User: What is the target, and where does the binder sit on it? The binder is a 65-residue minibinder.

Target sequence: MYSGPTISLQQLLTSREERAEKQRAWSRELAAPLVSFTINMVGPIKRNQIAKTAFDHGIHAIKDACVLHDIEIKRAQATDNDAGYQMLFCMANIEALYLKKIMLAIEETHPLGRLFDIDVIDSKGVLLSRDDFELVRRRCLICDEQAKVCARTQAHSLQQLIEKMSEMVNELDSK

Starting binder: MSAKEKAEATLWKLDFYLEYFDEIWDRTIRAVLAAGDDDAALQRVYDDLMAELRRNPVWRRMLGR

Co-folded model of the target and the binder:
Amino acid sequence: MYSGPTISLQQLLTSREERAEKQRAWSRELAAPLVSFTINMVGPIKRNQIAKTAFDHGIHAIKDACVLHDIEIKRAQATDNDAGYQMLFCMANIEALYLKKIMLAIEETHPLGRLFDIDVIDSKGVLLSRDDFELVRRRCLICDEQAKVCARTQAHSLQQLIEKMSEMVNELDSK
Amino acid sequence: MSAKEKAEATLWKLDFYLEYFDEIWDRTIRAVLAAGDDDAALQRVYDDLMAELRRNPVWRRMLGR
């Protein structure tokens, strides 16, 4: 499950910078809301089966929400490399704030939602913040503590987080 | 562990929690890369990172201070 190429911190930084530049380029070109999706994958192996499976589930969830809410997907582009899995959508027929609410609902209700990182960028290129109210309600993957508390106290090892993510993915796929 | 190793290990754990630490993470990784093999600079980077983590009111409350 957690097997694949190891990346450096420089490679990770470069990938994040390239992702941000693509978002800016699409915003300039399309002047429409964007959805930027990736997986919160722990550790230096980003391209692995856990992340791939979670990514595929997240793509389906986003597309299903678009059908349910009559949202047109004008453009979609996946990126699959050693830094992991990313998707960028350009959406039409929807206000960005309402799109953000739909995407937050996916993160909140999907069985793998804690692994999803779904950003909404408005038609002017402004990232709609998940904002500070998200800090209070998000729970840790492993225990009943708030996730920010676990992060600050270093409560869980990298291995514990990997094992939990693997369990979540395997449980869903076995159904 | 060297200061470089400690800083990098911390950054890999914070990567998972980026919604809370993205600015600190980005600033710290750039500082580690800029320091290269300069052990004194790397020690300062690590010390600054840990001080930043400790300043947050939630962190201080959880430490029972």
């Amino acid at each position: 499950m957690y097997s694949g190429p190891t990346i450096s911190l420089q490679q990770l930084l470069t990938s994040r910078e390239e992702r941000a530049e693509k978002q800016r380029a699409w915003s300039r070109e399309l002047a429409a809301p964007l959805v930027s999706f990736t997986i919160n994958m722990v550790g230096p192996i980003k391209r692995n089966q856990i992340a791939k499976t979670a990514f595929d589930h997240g793509i389906h969830a986003i597309k299903d929400a678009c059908v349910l809410h009559d949202i047109e997907i004008k453009r979609a582009q996946a990126t699959d490399n050693d830094a992991g899995y990313q998707m960028l959508f350009c959406m039409a027929n929807i206000e960005a704030l309402y799109l953000k609410k739909i995407m937050l609902a996916i993160e909140e209700t999907h069985p793998l939602g804690r692994l999803f990182d779904i950003d909404v960028i408005d038609s002017k290129g402004v990232l709609l913040s998940r904002d500070d109210f998200e800090l209070v309600r998000r729970r840790c993957l492993i225990c009943d503590e708030q996730a920010k508390v676990c992060a600050r106290t270093q409560a869980h090892s990298l291995q514990q987080l990997i094992e939990k993510m693997s369990e979540m993915v395997n449980e869903l796929d076995s159904k | 562990m060297s200061a470089k190793e400690k800083a990098e290990a911390t950054l890999w754990k914070l990567d998972f929690y980026l919604e809370y630490f993205d600015e600190i993470w980005d600033r710290t990784i750039r500082a580690v890369l800029a320091a290269g093999d300069d052990d004194a600079a790397l020690q300062r980077v690590y010390d600054d990172l840990m001080a930043e983590l400790r300043r947050n009111p939630v962190w201080r409350r959880m430490l029972g201070r």

Advisor: The target is citrate lyase holo-[acyl-carrier protein] synthase from Vibrio. Its site includes a helix bearing L9, Q10, L12, L13, R16 and E17, a loop from N40 to K46, and a stretch around K148 to Q154. The binder's first helix makes most of the starting contacts, with others from its third helix and a loop. All structures and outcomes here are computed, so experiments might show something different.

User: The starting design is the incumbent, the best so far. What does V58→H do to it?

Advisor: V58, in the binder's third helix, rests against target K148 and R152. The mutation is predicted to leave binding about the same, so the incumbent stays. Histidine only grazes K148, while binder W12 gains a backbone-to-backbone hydrogen bond with target G43. The valine's contacts probably contribute little.

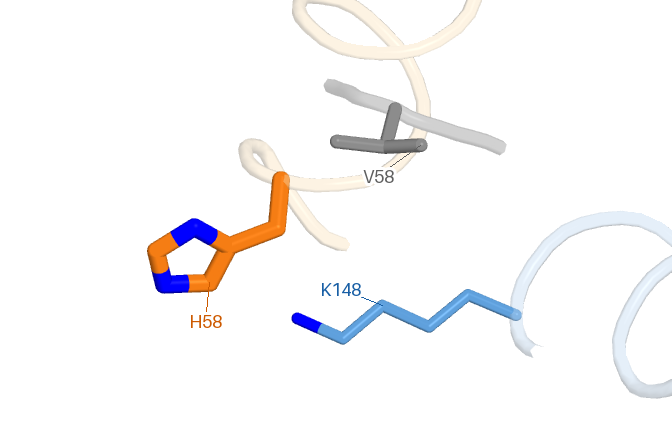
V58→H near target K148, with the old side chain gray, the new one orange and target residues blue. Only one of the repeated predictions is pictured each time, with dashes for its possible hydrogen bonds; the text counts only contacts that most of the models share.

User: What about K13→N?

Advisor: K13, in the first helix, forms a hydrogen bond with target Q154. The variant is predicted to bind about as tightly as the incumbent and is not kept. Asparagine hydrogen-bonds to the backbone of target H156 and L158 and touches S157. Among other changes, binder D26 gains a salt bridge with target R16. One set of polar contacts seems to replace another of similar worth.

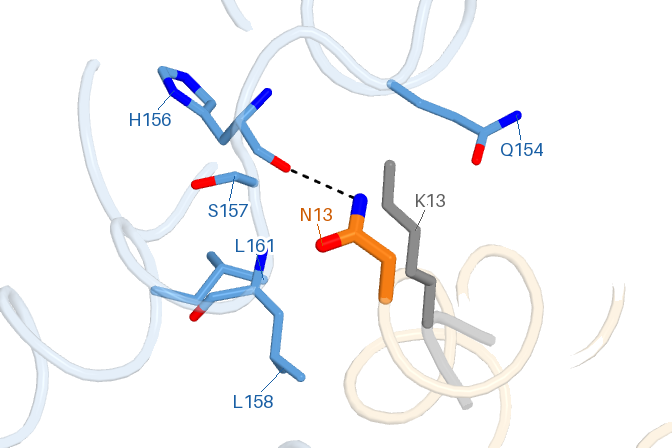
K13→N with target Q154, H156, S157 and L158.

User: How does W59→F fare?

Advisor: W59, in the third helix, lies against target R152 and T153. Predicted binding hardly changes, and the incumbent stands. The smaller ring has no lasting target contact, and the binder shifts. Its Y20 moves from target K148 to R130, and its E19 meets target N40 but nears the like-charged D117. The gains and losses may cancel.

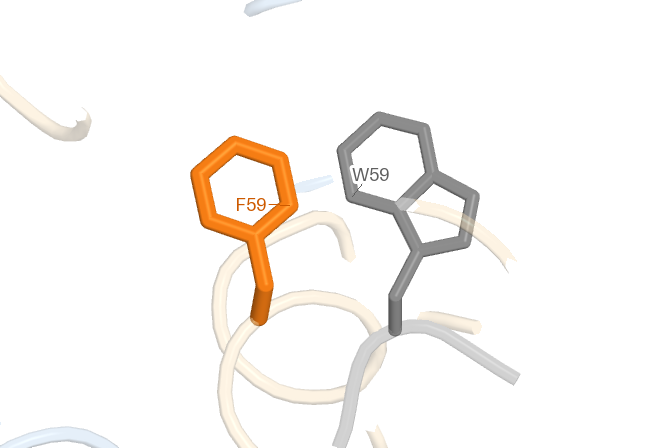
W59→F, with the old binder laid onto the new pose and no target residue close enough to draw.

User: What happens with L33→T?

Advisor: L33, late in the first helix, touches target Q10. This mutation is predicted to neither stabilize nor destabilize the complex appreciably, so leucine stays. The short threonine scarcely reaches Q10, which suggests that leucine's nonpolar contact with that polar side chain is worth little.

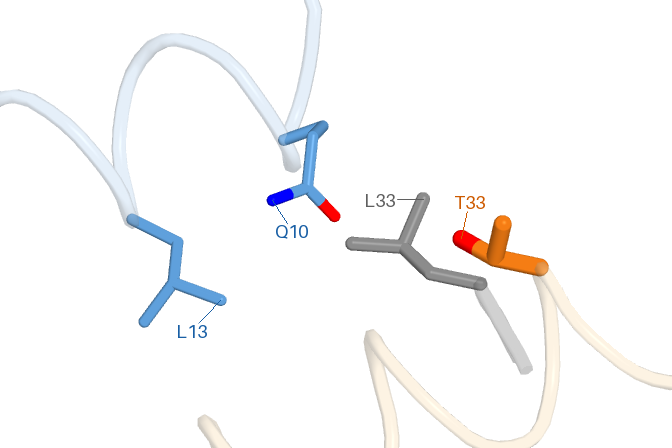
L33→T beside target Q10 and L13.

User: And W25→D?

Advisor: W25, in the first helix, lies against target L12 and R16. The mutation is predicted to weaken binding and is dropped. No reliable pose emerges, so the aspartate's contacts are unknown. An acid might seem a natural partner for arginine, but it probably cannot replace a broad ring covering the leucine and the arginine's long side chain.

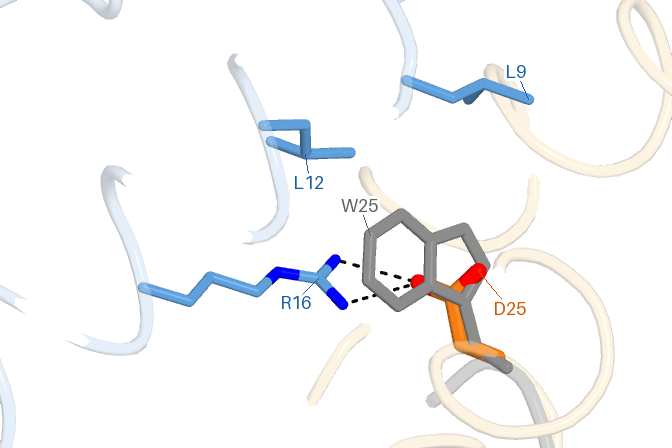
W25→D with target L9, L12 and R16.

User: What does the trial of L63→F show?

Advisor: L63, in the third helix, has no consistent contact with the target. The variant is predicted to bind more tightly and becomes the incumbent. Phenylalanine reaches target Q154, which loses its hydrogen bond to binder K13. Binder W25 also extends its packing to target L9 and L13, and binder D26 pairs with target R16. The benefit could come from the larger ring itself or from better seating of the first helix.

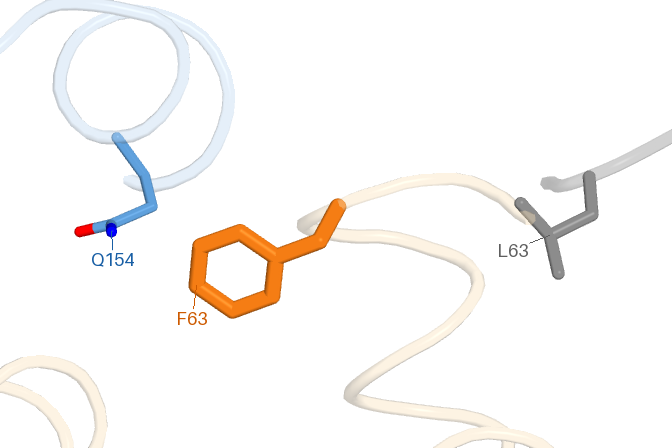
L63→F near target Q154, with the old binder laid onto the new pose.

User: With F63 in place, what does L33→N do?

Advisor: Binder L33 still leans on target Q10. The mutation is predicted to stabilize the complex and is carried forward. Asparagine forms a hydrogen bond with Q10. Elsewhere, binder Y20 meets target R137, while binder L18 and D26 lose their contacts with target R16. An amide can both donate and accept hydrogen bonds, which likely suits glutamine. Threonine makes no such bond in its earlier trial, so polarity alone seems insufficient.

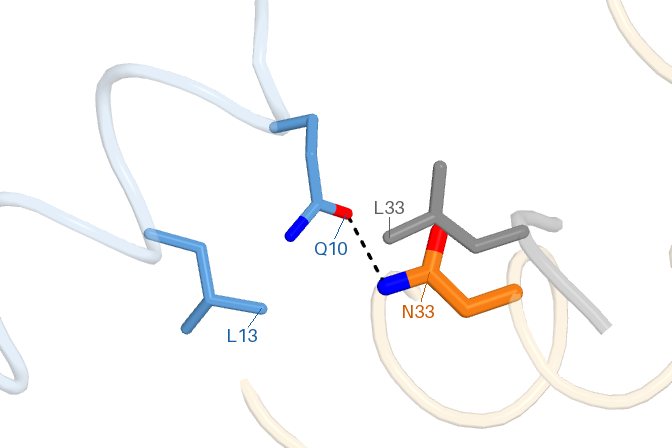
L33→N beside target Q10 and L13.

User: How about W12→N?

Advisor: W12, in the first helix, nestles against target S8, L9 and L12 and the loop residues G43 and P44. The mutation is predicted to destabilize the complex greatly, and the incumbent stays. The variant cannot be placed on the target with confidence. A small polar side chain probably leaves bare the largely nonpolar surface that tryptophan covers.

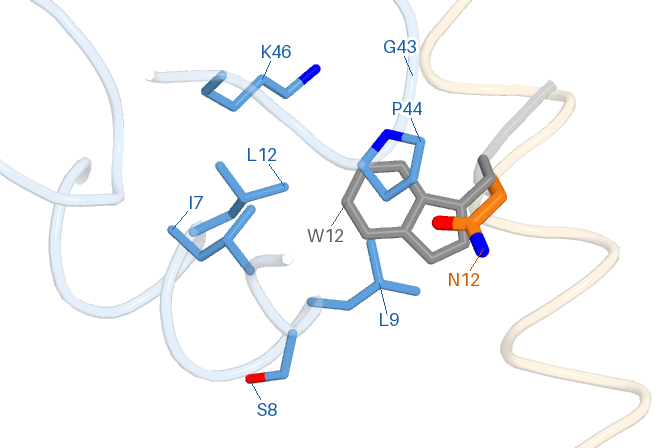
W12→N with target S8, L9, L12, G43 and P44.

User: And W12→H?

Advisor: This replaces the same tryptophan, which spans the target's helix and its G43–P44 turn. The variant is predicted to bind far more weakly and is set aside. Its pose is also too uncertain to assign contacts. Histidine is aromatic but smaller and more polar, so a ring alone is apparently not enough.

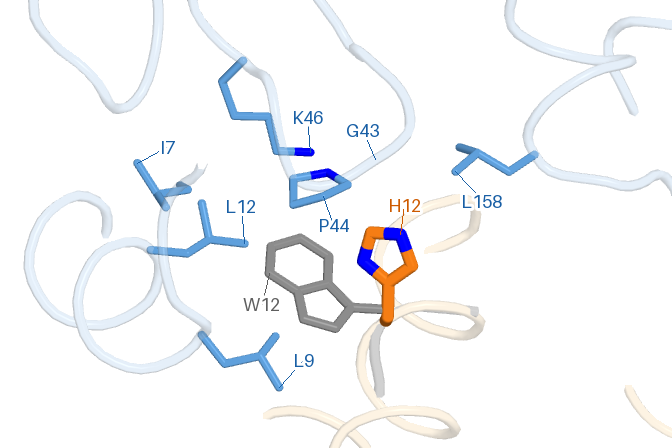
W12→H laid onto the earlier design's pose, with target L9, L12, G43 and P44.

User: What comes of E19→G?

Advisor: In the incumbent, E19 of the first helix rests against target R138. The mutation is predicted to weaken binding, so glutamate remains. Glycine merely brushes target R139, and the pose shifts, with binder Y20 leaving target R137 for D132. Glycine removes a negative charge near the target's arginines and tends to loosen helices, and either could account for the loss.

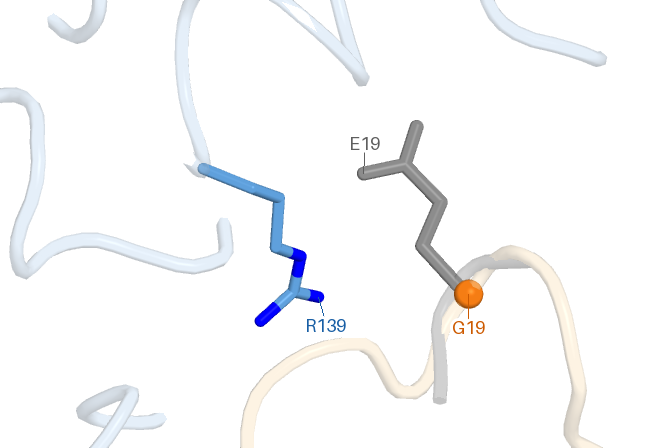
E19→G near target R139, with the old binder laid onto the new pose.

User: What is the effect of I29→V?

Advisor: I29, in the first helix, sits against target L9 and L13. This mutation is predicted to strengthen binding, and it joins F63 and N33 in the incumbent. Valine keeps both leucine contacts. Binder D26 now touches target L13 and regains its salt bridge with target R16, and binder N33 packs against target Q10. Trimming a carbon may let the helices settle together while preserving the hydrophobic contact.

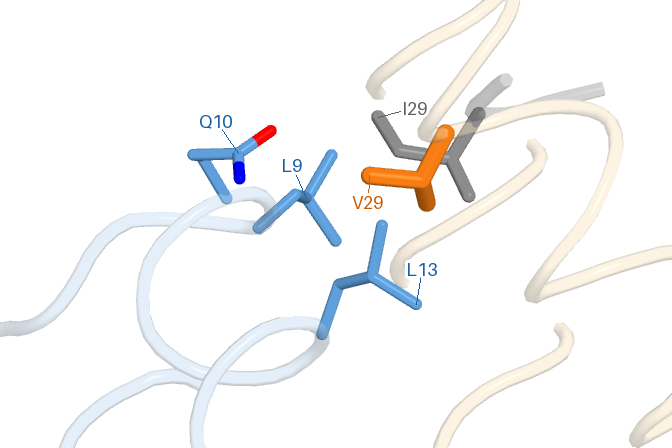
I29→V with target L9, Q10 and L13.

User: What does W12→V do in this incumbent?

Advisor: Binder W12 here contacts target L9, L12, G43 and P44. The mutation is predicted to weaken binding sharply, and tryptophan is retained. There is no trustworthy pose for the variant. Valine is hydrophobic, but presumably too short to span the target's helix and loop.

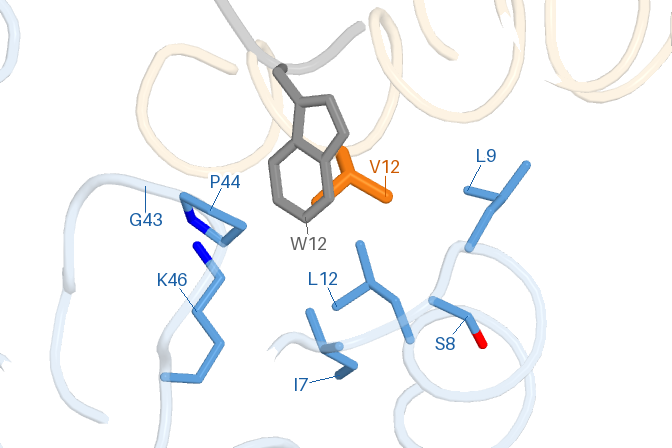
W12→V with target L9, L12, G43 and P44.

User: And R65→K?

Advisor: R65 is the binder's terminal residue and makes no lasting target contact. Binding is predicted to stay about level, so the incumbent is unchanged. Lysine does not engage the target either, and exchanging positive side chains at a free end probably matters little.

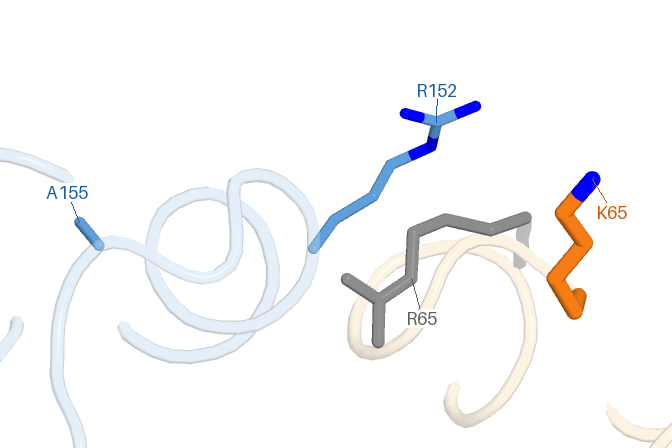
R65→K with target R152 and A155.

User: How does W12→M turn out?

Advisor: The tryptophan again starts against target L9, L12, G43 and P44. With methionine, the design is predicted to bind much more weakly and is not kept. Its placement is unreliable, so no new contacts can be described. Methionine is long and nonpolar, but its flexible chain likely cannot stand in for a wide, rigid ring system.

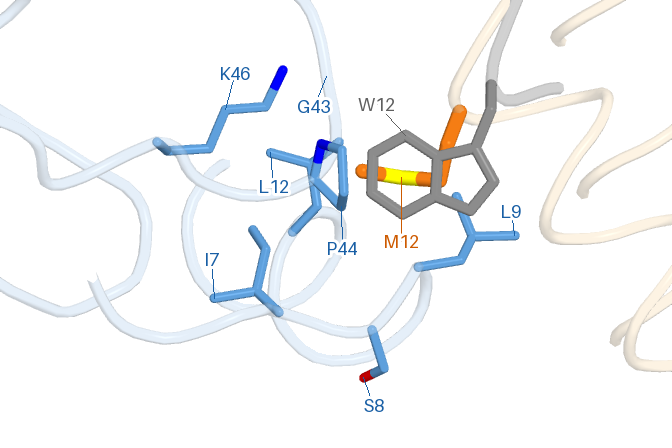
W12→M with target L9, L12, G43 and P44.

User: What about E19→D?

Advisor: Binder E19 now forms salt bridges with target R130 and R138 and lies against the latter. The complex is predicted to be about equally stable with aspartate, and the incumbent stays. The shorter acid loses those bridges and sits near the target's negatively charged D117, so the contacts do not explain the result. Taken with the glycine trial, it suggests that keeping a side chain or a negative charge matters more than those particular bridges.

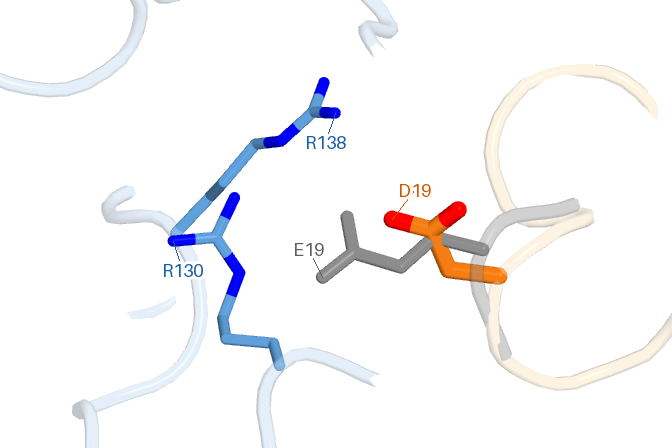
E19→D with target R130 and R138.

User: What happens with V58→E?

Advisor: In this incumbent, binder V58 no longer touches the target consistently. The mutation is predicted to destabilize the complex, so valine stays. Glutamate only skims target R137, and binder F16 loses its backbone hydrogen bond to target N40. Since histidine is tolerated here in the starting design, the negative charge may disturb how the binder folds or sits, though the local contacts give no clear cause.

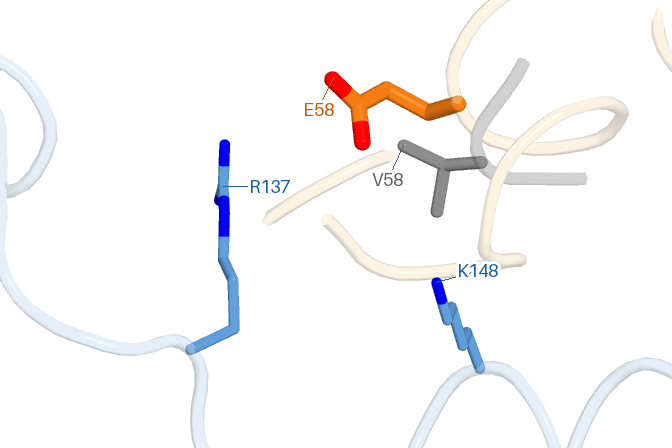
V58→E with target R137 and K148.

User: Which design is best overall?

Advisor: It is the incumbent carrying I29→V, L33→N and L63→F, which is predicted to bind far more tightly than the start. Its interface is modelled with confidence, and its steady contacts all come from the first helix. Binder F63 no longer holds its contact with target Q154, so its benefit may be indirect.

Final binder: MSAKEKAEATLWKLDFYLEYFDEIWDRTVRAVNAAGDDDAALQRVYDDLMAELRRNPVWRRMFGR

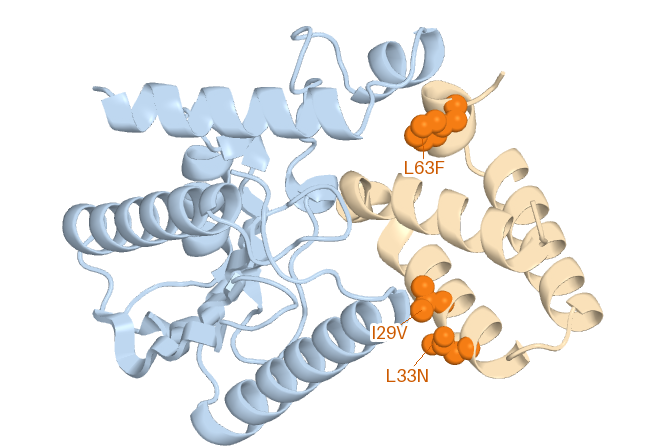
The whole final complex, with the target pale blue, the binder pale orange and the side chains that differ from the start as orange spheres.

User: What does this target want from a binder?

Advisor: The predictions favor a helix that covers target L9, L12 and L13 with hydrophobic side chains. Tryptophan is strongly preferred at binder position 12, where it also reaches target G43 and P44. Tryptophan is favored over aspartate at 25, and valine over isoleucine at 29. Binder F16 lies against target N40, V42 and L161, though no trial tests it.

Around that core, the predictions favor matched polar partners, with asparagine at 33 for target Q10 and an acid of either length at 19. The modelled salt bridges from binder D15, D26 and R30 to target K46, R16 and E17, respectively, fit this pattern but are not tested directly. Away from the core, phenylalanine is favored over leucine at 63, while positions 13, 59 and 65 tolerate the mutations tried.

The changes to avoid, by these predictions, are glycine at 19, aspartate at 25, glutamate at 58 and, above all, a smaller side chain in place of W12.